The target was a DUF6508 domain-containing protein from Actinomycetes.

Target sequence (possibly a single domain): MPDATWLEAFEAADALTAEDRDFAWGGGQKTESGAIQMPYPAYSDRVRQLYRSLPGASIDWMKWMRGNPLLSDPSLLTAAPIADAARLATVYTRGERFNDGVFGHALQDGSIDAIVGRLRTWFESER

Starting nanobody, numbered sequentially: EVQLVESGGGLVQPGGSLTLSCAASGSVSIISAYAWYRQAPGKKRELVAGIYGDGSTYYMDSVKGRFTISRDNAKNSVYLQMNSLRAEDTAVYYCAAFEKLDIDVRKVYWGQGTLVTVSS

The predicted pose of the binder on its target:
């Protein structure tokens, strides 16, 4: 992976504000076509940029997440292989496509910060 | 491709009950959420109730406590139990299914609708 790709993820994470992390829910109001959209998380541009910049892993992410202690205690990432940071990121980015708000809640509970922290340590010290 | 077929509409007296069903077919594994919409004569289509992949639900204020949305993933079906029906609930009811293509991109699939008439 080129360095610019990793730097984009770190820059996006560093740019987040408290308001970005306390995302709002959109929808419940009429569109131009007259249809009311079902409520959805209204992520900021900064959150969307971070979401798109995180690494993905080619795994069966639902199988990988079952019983995995990293989901309940992301501080375990500090000593984990770097591939586990990419796997955990995949759980939250793919999970958002099936359950609205999963990524945003992972921002609020510190899980995304733990992932970015592990990636940064690897990028700066281990590669 | 997702196809949706509603059923269960009909004529019912005020205070009565009715259950709407929606059967999804095709590429159903891509669906992240379902909803029921309705359109009364002379009005715009409005969201009635929704159910997300994690089972959480949304209801418009006027139906809260009277209507219940549920899903059966084994049958790829979604239901709307309507109790304590009022004349104002008269509408064509539409099943909708949502595919989330990206964090901020949705595609909506619509059924053909089923008529509910609440009349004494």
């Amino acid at each position: 992976m080129p360095d610019a790709t990793w730097l984009e993820a770190f820059e996006a994470a560093d740019a987040l504000t408290a308001e970005d992390r306390d995302f709002a829910w959109g929808g419940g109001q009429k569109t131009e076509s007259g249809a009311i959209q079902m409520p959805y998380p209204a992520y900021s541009d900064r959150v969307r940029q971070l979401y798109r910049s995180l690494p993905g892993a080619s795994i069966d992410w639902m199988k990988w997440m079952r019983g995995n202690p990293l989901l309940s205690d992301p501080s375990l990432l500090t000593a984990a292989p770097i591939a586990d940071a990419a796997r955990l990121a995949t759980v939250y980015t793919r999970g958002e496509r099936f359950n609205d708000g999963v990524f945003g809640h992972a921002l609020q509970d510190g899980s995304i910060d733990a992932i970015v922290g592990r990636l940064r340590t690897w990028f700066e010290s281990e590669r | 491709e997702v196809q949706l077929v509603e059923s269960g509409g009909g004529l019912v007296q005020p205070g009565g009950s009715l259950t709407l069903s929606c059967a999804a077919s095709g590429s159903v594994s891509i669906i992240s959420a379902y909803a029921w919409y309705r359109q009364a004569p002379g009005k715009k289509r409005e969201l009635v109730a929704g159910i997300y992949g994690d089972g959480s639900t949304y209801y418009m204020d006027s139906v809260k406590g009277r209507f219940t949305i549920s899903r059966d993933n084994a049958k790829n079906s979604v239901y709307l139990q309507m109790n304590s029906l009022r004349a104002e609930d008269t509408a064509v009811y539409y099943c909708a299914a949502f595919e989330k293509l990206d964090i901020d991109v949705r595609k909506v699939y619509w059924g053909q609708g089923t008529l509910v008439t609440v009349s004494s």

Every structure and effect on binding described here was computed, not measured.

## Trial 1: D104Y

Predicted affinity fell with D104Y in the binder's CDR3. Asp104 had rested against target Arg48 and formed salt bridges with Arg48 and Arg52, on a target helix. The variant could not be placed reliably, but a neutral tyrosine presumably gave up that charge pairing. The starting design remained the incumbent, the best so far.

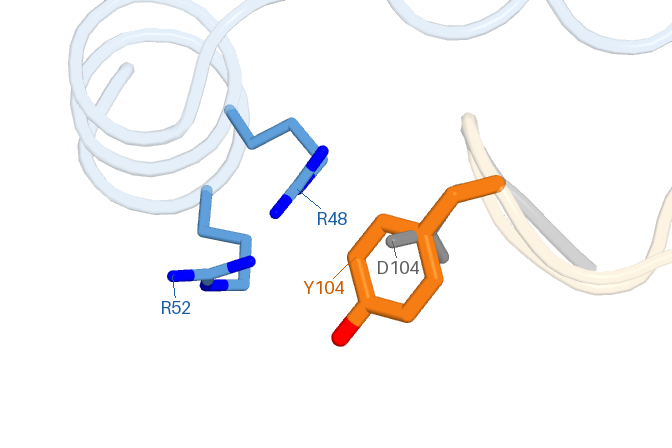
D104Y, with the old side chain in gray, the new one in orange, and target Arg48 and Arg52 in blue. Only one of the repeated predictions is pictured each time, with dashes for its possible hydrogen bonds; a bond that most other predictions lack is treated as absent in the text.

## Trial 2: F98S and R106A

Together, the CDR3 mutations F98S and R106A lowered predicted affinity. Binder Phe98 had packed against target Met38, while Arg106 had paired with target Asp100. No dependable complex emerged. Shrinking these side chains probably cost hydrophobic and ionic contact, though their shares could not be separated.

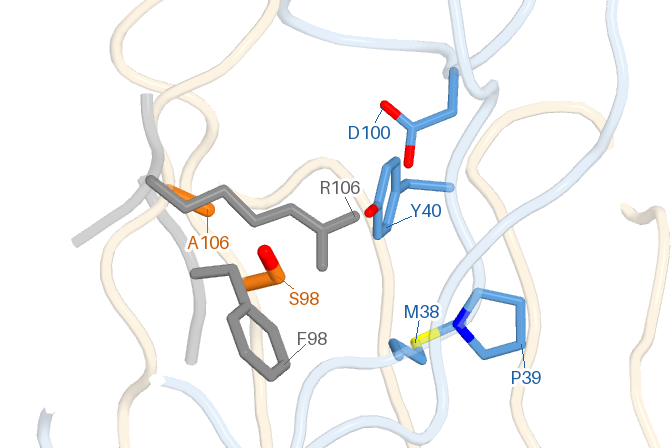
R106A and F98S beside target Met38, Pro39, Tyr40 and Asp100.

## Trial 3: A33I

With A33I in CDR1, predicted affinity rose, and the variant became the incumbent. Both alanine and isoleucine touched Met38, in a target loop, but the larger side chain probably fitted the hydrophobic methionine more fully. Elsewhere in the binder, Tyr58 gained contact with Met38, Phe98 lost it, and Arg106 gained a hydrogen bond to the backbone of target Pro39.

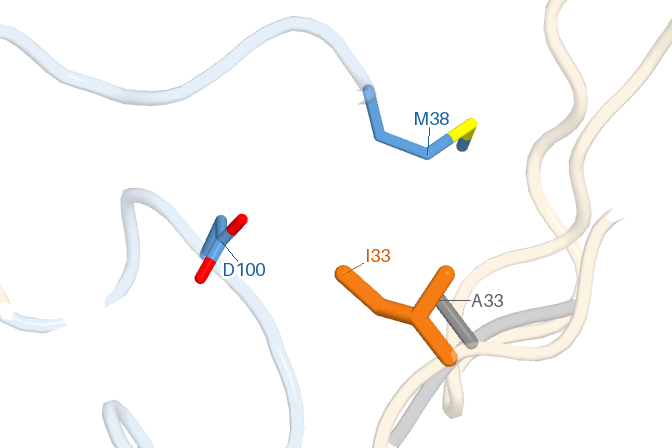
A33I with target Met38 and Asp100.

## Trial 4: Y52F

The CDR2 mutation Y52F made predicted affinity fall sharply. Binder Tyr52 had lain against target Met38 and Asp100 and hydrogen-bonded to the Pro39 backbone. Phenylalanine lacks only the hydroxyl, yet the variant found no convincing placement, suggesting that this hydrogen bond helped anchor the binder.

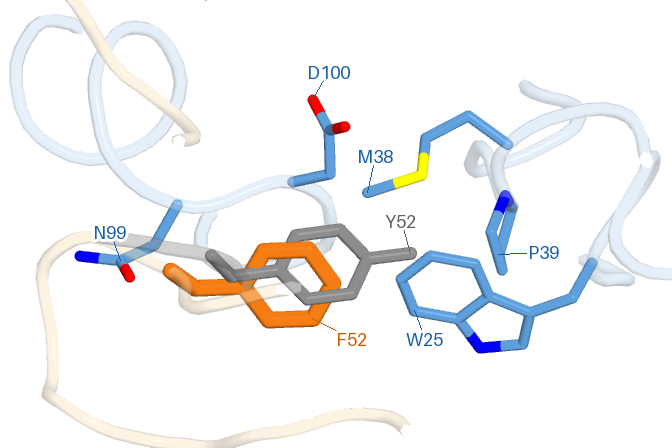
Y52F among target Trp25, Met38, Pro39, Asn99 and Asp100.

## Trial 5: D54L, L101I and R106Y

Combining D54L in CDR2 with L101I and R106Y in CDR3 brought predicted affinity down. Binder Asp54 had engaged target Asn99, and Leu101 had grazed target Arg97. Arg106 had bridged to target Asp100 and hydrogen-bonded to the backbone at Met38 and Pro39. The new arrangement was too uncertain to show which mutation mattered.

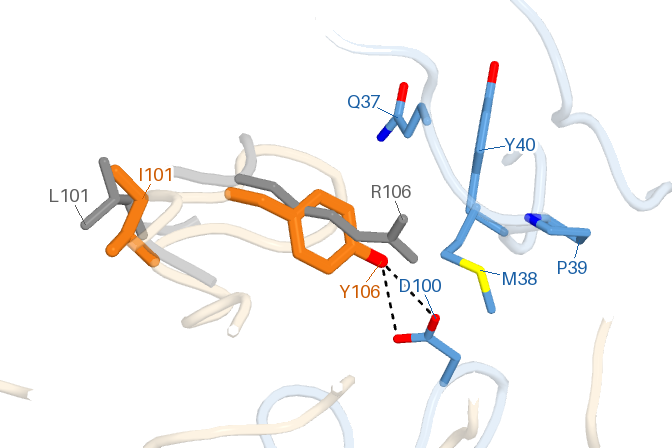
R106Y and L101I, with target Gln37 through Tyr40 and Asp100.

## Trial 6: I33L, I103L and D104L

I33L in CDR1, joined by I103L and D104L in CDR3, caused a large fall in predicted affinity. Binder Ile33 had touched target Met38, and Ile103 had nestled against target Tyr43, Arg48 and Tyr51. No reliable structure resulted. Removing Asp104's charge beside the target arginines was a plausible cause, but the altered branching at the other sites may also have contributed.

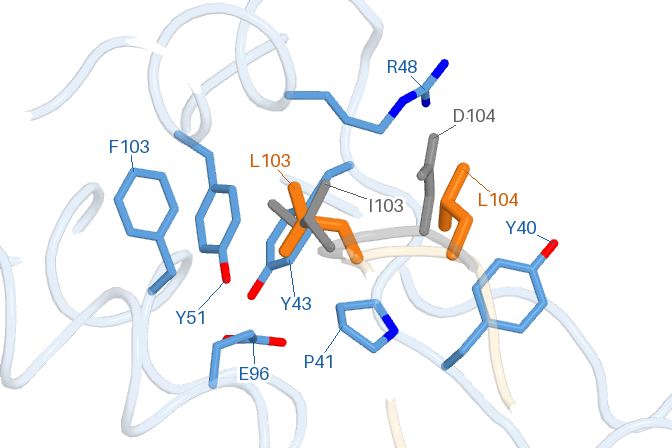
I103L and D104L with target residues including Tyr43, Arg48 and Tyr51.

## Trial 7: R106N

When R106N was made alone in CDR3, predicted affinity fell steeply. The variant's position on the target was unresolved. Asparagine is polar, but it was probably too short to reach target Asp100 or the backbone of Met38 and Pro39, as arginine had.

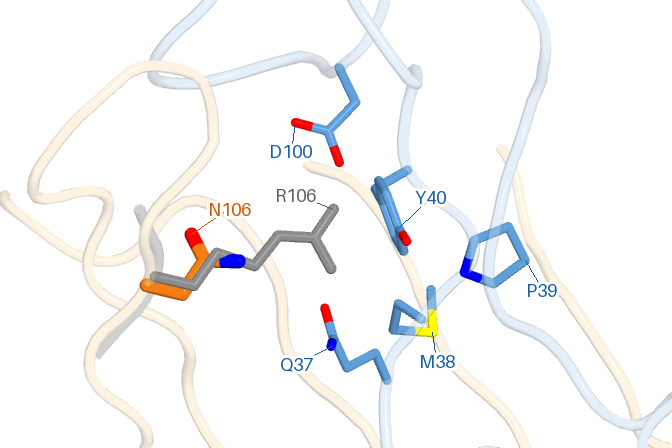
R106N overlaid on the earlier design's pose, with target Gln37 through Tyr40 and Asp100.

## Trial 8: S32G and L101I

S32G in CDR1 and L101I in CDR3 raised predicted affinity, and both were carried forward. Binder Ser32 had packed against target Phe98, whereas glycine only brushed Arg97 and Phe98. Binder position 101 kept its marginal contact with target Arg97.

A hydrogen bond appeared between the backbones of binder Gly53 and target Phe98. Meanwhile, binder Ala35 and Tyr58 lost their packing against target Met38, as did Tyr37 against target Ile36. Glycine may have let the backbones approach, although this trial did not isolate it.

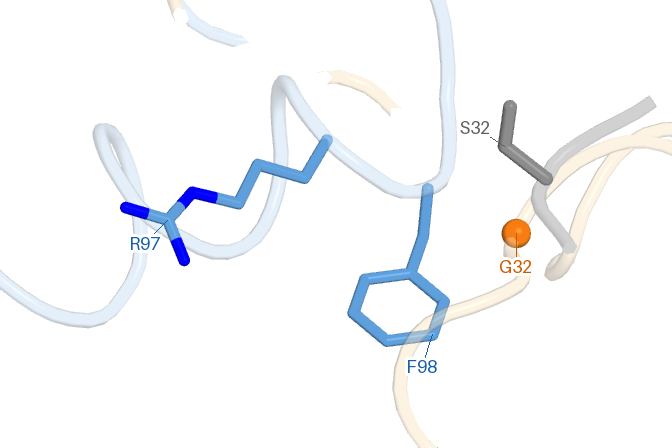
S32G beside target Arg97 and Phe98.

## Trial 9: I31H and Y58I

With I31H in CDR1 and Y58I in CDR2, predicted affinity fell. Binder position 31 only skimmed target Phe98, before and after. Ile58 kept the tyrosine's contact with target Pro39 and added Met38, while binder Ile33 reached target Phe98. These contacts did not explain the decline.

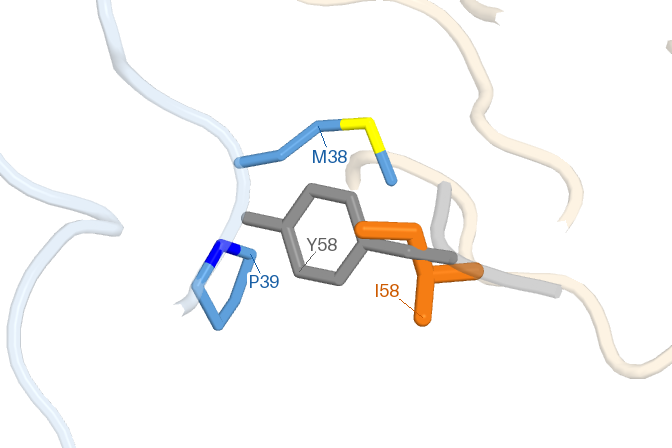
Y58I with target Met38 and Pro39.

## Trial 10: G32A and Y52N

Pairing G32A in CDR1 with Y52N in CDR2 sent predicted affinity far lower. The complex could not be modelled with confidence. Asparagine probably could neither replace the ring against target Met38 and Asp100 nor reach the Pro39 backbone. Any effect of alanine's added methyl near target Arg97 and Phe98 remained unknown.

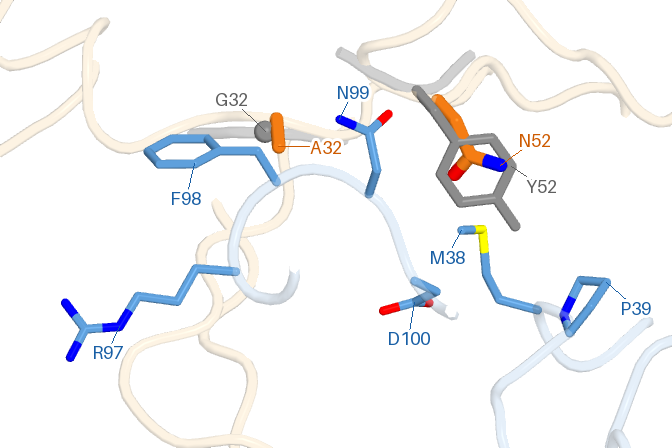
Y52N and G32A, with target Met38, Pro39 and Arg97 through Asp100.

## Trial 11: D54L

On its own, D54L in CDR2 reduced predicted affinity. Leucine preserved the packing and backbone hydrogen bond with target Asn99, but neighboring binder Gly53 lost its own bond to Asn99. The mutation may therefore have acted by shifting the adjacent backbone.

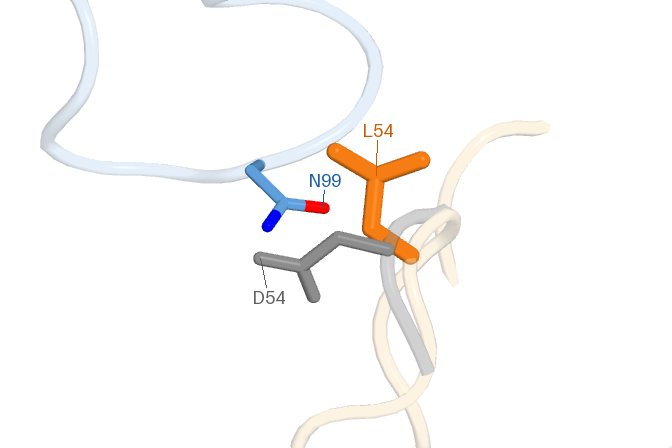
D54L next to target Asn99.

## Trial 12: Y58H and I101V

Y58H in CDR2 and I101V in CDR3 led to a fall in predicted affinity. Histidine still lay against target Pro39, while valine lost the faint contact with target Arg97. Both replacements were smaller, so either might have buried less surface.

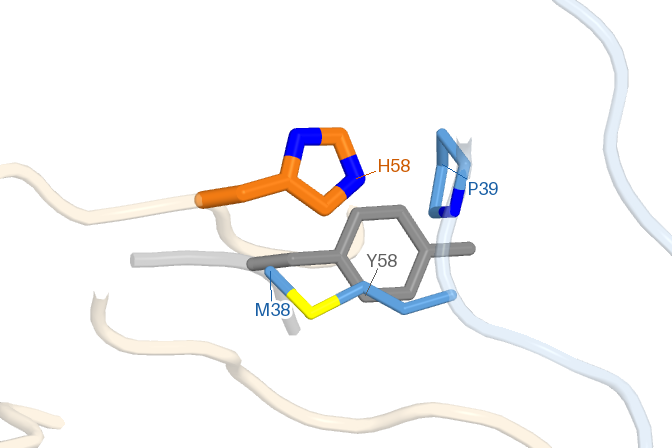
Y58H beside target Met38 and Pro39.

## Trial 13: I33S, Y52R and I103M

After I33S, Y52R and I103M, one in each CDR, predicted affinity dropped. Binder Ser33 scarcely reached target Met38. The new arginine retained the tyrosine's contacts, including the hydrogen bond to target Pro39, and added a salt bridge to target Asp100. Binder Met103 kept the isoleucine's partners and added target Phe103.

However, binder Asp102 traded its salt bridge with target Arg52 for contact with Tyr51, Gly53 lost its bond to target Asn99, and Asp104 stopped packing against target Arg48. The losses apparently outweighed the gains.

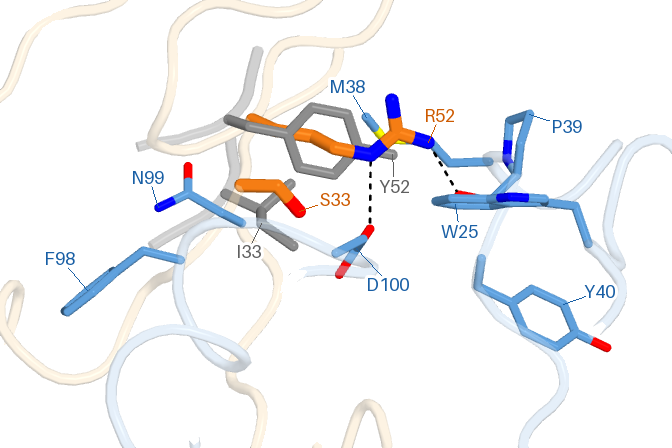
Y52R and I33S with target residues including Met38, Pro39 and Asp100.

## Trial 14: D102E

D102E in CDR3 cut predicted affinity sharply. Binder Asp102 had packed against target Arg52 and formed a salt bridge with it. Glutamate keeps the charge and adds one methylene, yet it gave no trustworthy complex. The site seemed to depend on length as well as charge.

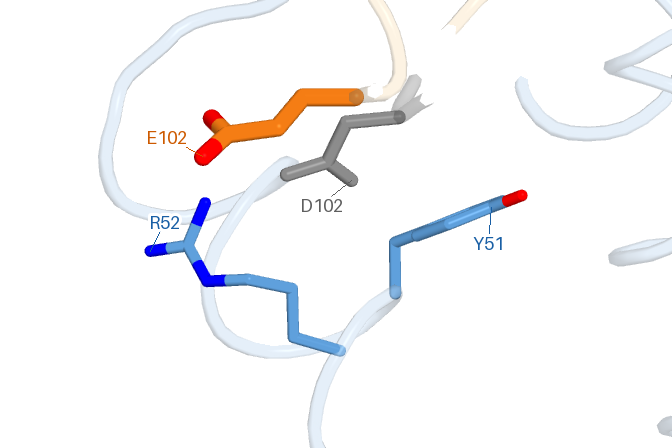
D102E beside target Tyr51 and Arg52.

## Trial 15: G53D and D104E

With G53D in CDR2 and D104E in CDR3, predicted affinity fell a long way. No clear binding mode emerged. A side chain at binder position 53 could have disrupted the backbone bonds to target Phe98 and Asn99, or the longer acid at 104 could have been misaligned with target Arg48 and Arg52.

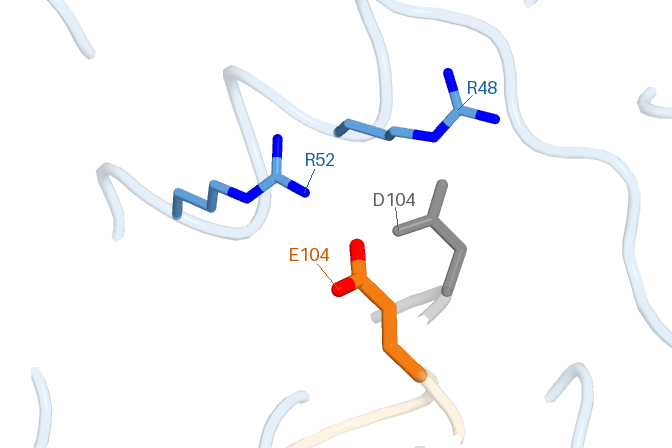
D104E overlaid on the earlier design's pose, with target Arg48 and Arg52.

## Trial 16: G53T, Y58W and R106K

G53T and Y58W in CDR2, together with R106K in CDR3, greatly lowered predicted affinity. The new contacts could not be established. Threonine may have crowded target Phe98 and Asn99, tryptophan may have been too bulky beside target Pro39, or lysine may have paired less well with target Asp100.

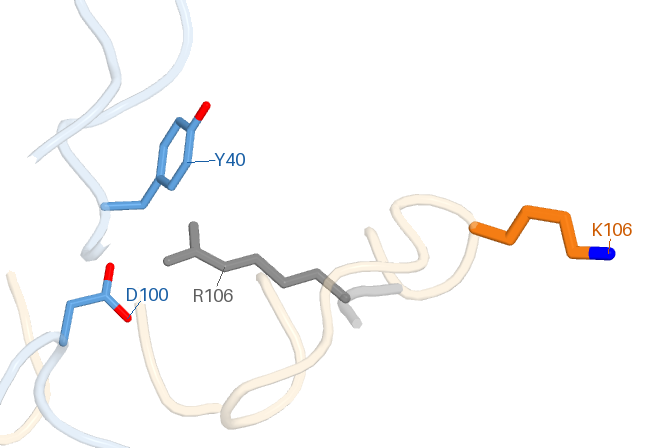
R106K overlaid on the earlier design's pose, with target Tyr40 and Asp100.

## Trial 17: I51F

The single CDR2 mutation I51F produced a steep fall in predicted affinity. Both side chains made only glancing contact with target Met38, so the interface offered no explanation. The larger ring might have disturbed the nanobody's own packing.

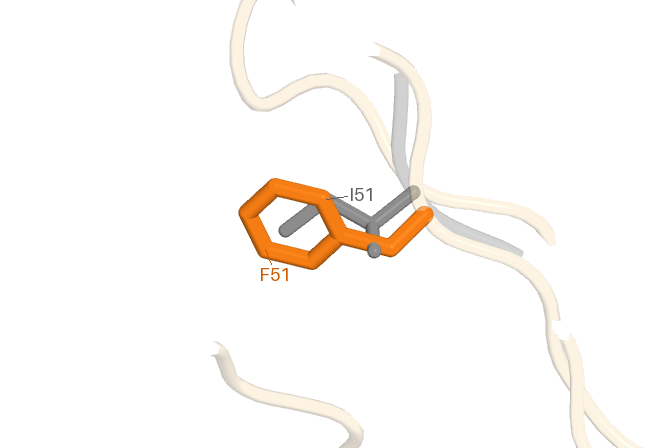
I51F, with no target residue near enough to draw.

## Trial 18: D54L, R106Y and K107V

When D54L in CDR2 accompanied R106Y and K107V in CDR3, predicted affinity rose, giving a new incumbent. Binder Leu54 kept the contacts with target Asn99 and added hydrophobic packing against target Phe98. Tyr106 replaced the salt bridge to target Asp100 with a hydrogen bond and packing. Binder position 107 had no consistent target contact in either form. Elsewhere, Tyr58 regained target Met38, and binder Lys100 gained a backbone hydrogen bond with target Arg97.

Context appeared to matter. D54L alone had lowered predicted affinity, as had the trial 5 variant, which lacked only this design's S32G and K107V. No single mutation could take the credit.

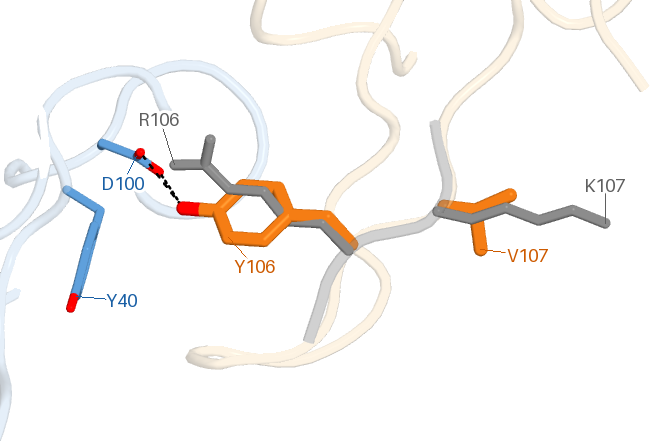
R106Y and K107V with target Tyr40 and Asp100.

## What the predictions favored

The best design carried S32G, A33I, D54L, L101I, R106Y and K107V. Its predicted affinity stood far above that of the start, and its interface was modelled with moderate confidence.

Final sequence: EVQLVESGGGLVQPGGSLTLSCAASGSVSIIGIYAWYRQAPGKKRELVAGIYGLGSTYYMDSVKGRFTISRDNAKNSVYLQMNSLRAEDTAVYYCAAFEKIDIDVYVVYWGQGTLVTVSS

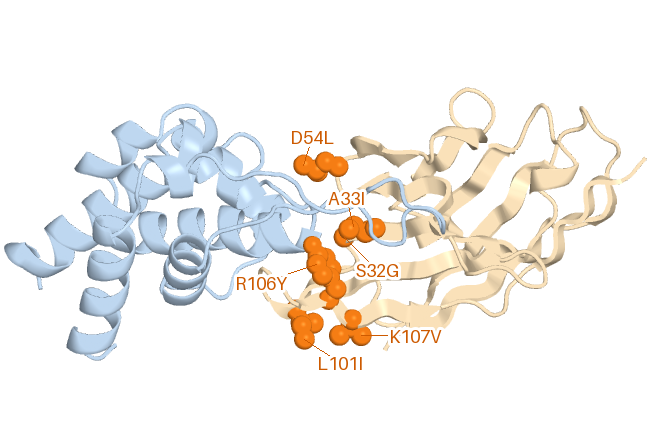
The final complex, with the target pale blue, the binder pale orange and the mutated side chains as orange spheres.

Against the target's helical Arg48 and Arg52, the predictions favored short acids at binder positions 102 and 104, flanking a hydrophobic Ile103 that met target Tyr43 and Tyr51. At the target's Met38–Pro39 loop, they favored binder Ile33, Tyr58 and especially Tyr52 with its hydroxyl. Framework Tyr37 and Leu47, never mutated, held the nearby target backbone.

Along target Glu96 through Asp100, the preferred binder had glycines at 32 and 53, an unchanged Lys100 paired with the acids, and a side chain at 106 long enough to bond with Asp100. Leu54 and Tyr106 were favored only in the final combination. The predictions argued against removing binder Tyr52's hydroxyl, lengthening Asp102, neutralizing Asp104, shortening residue 106 or putting a bulky ring at 51.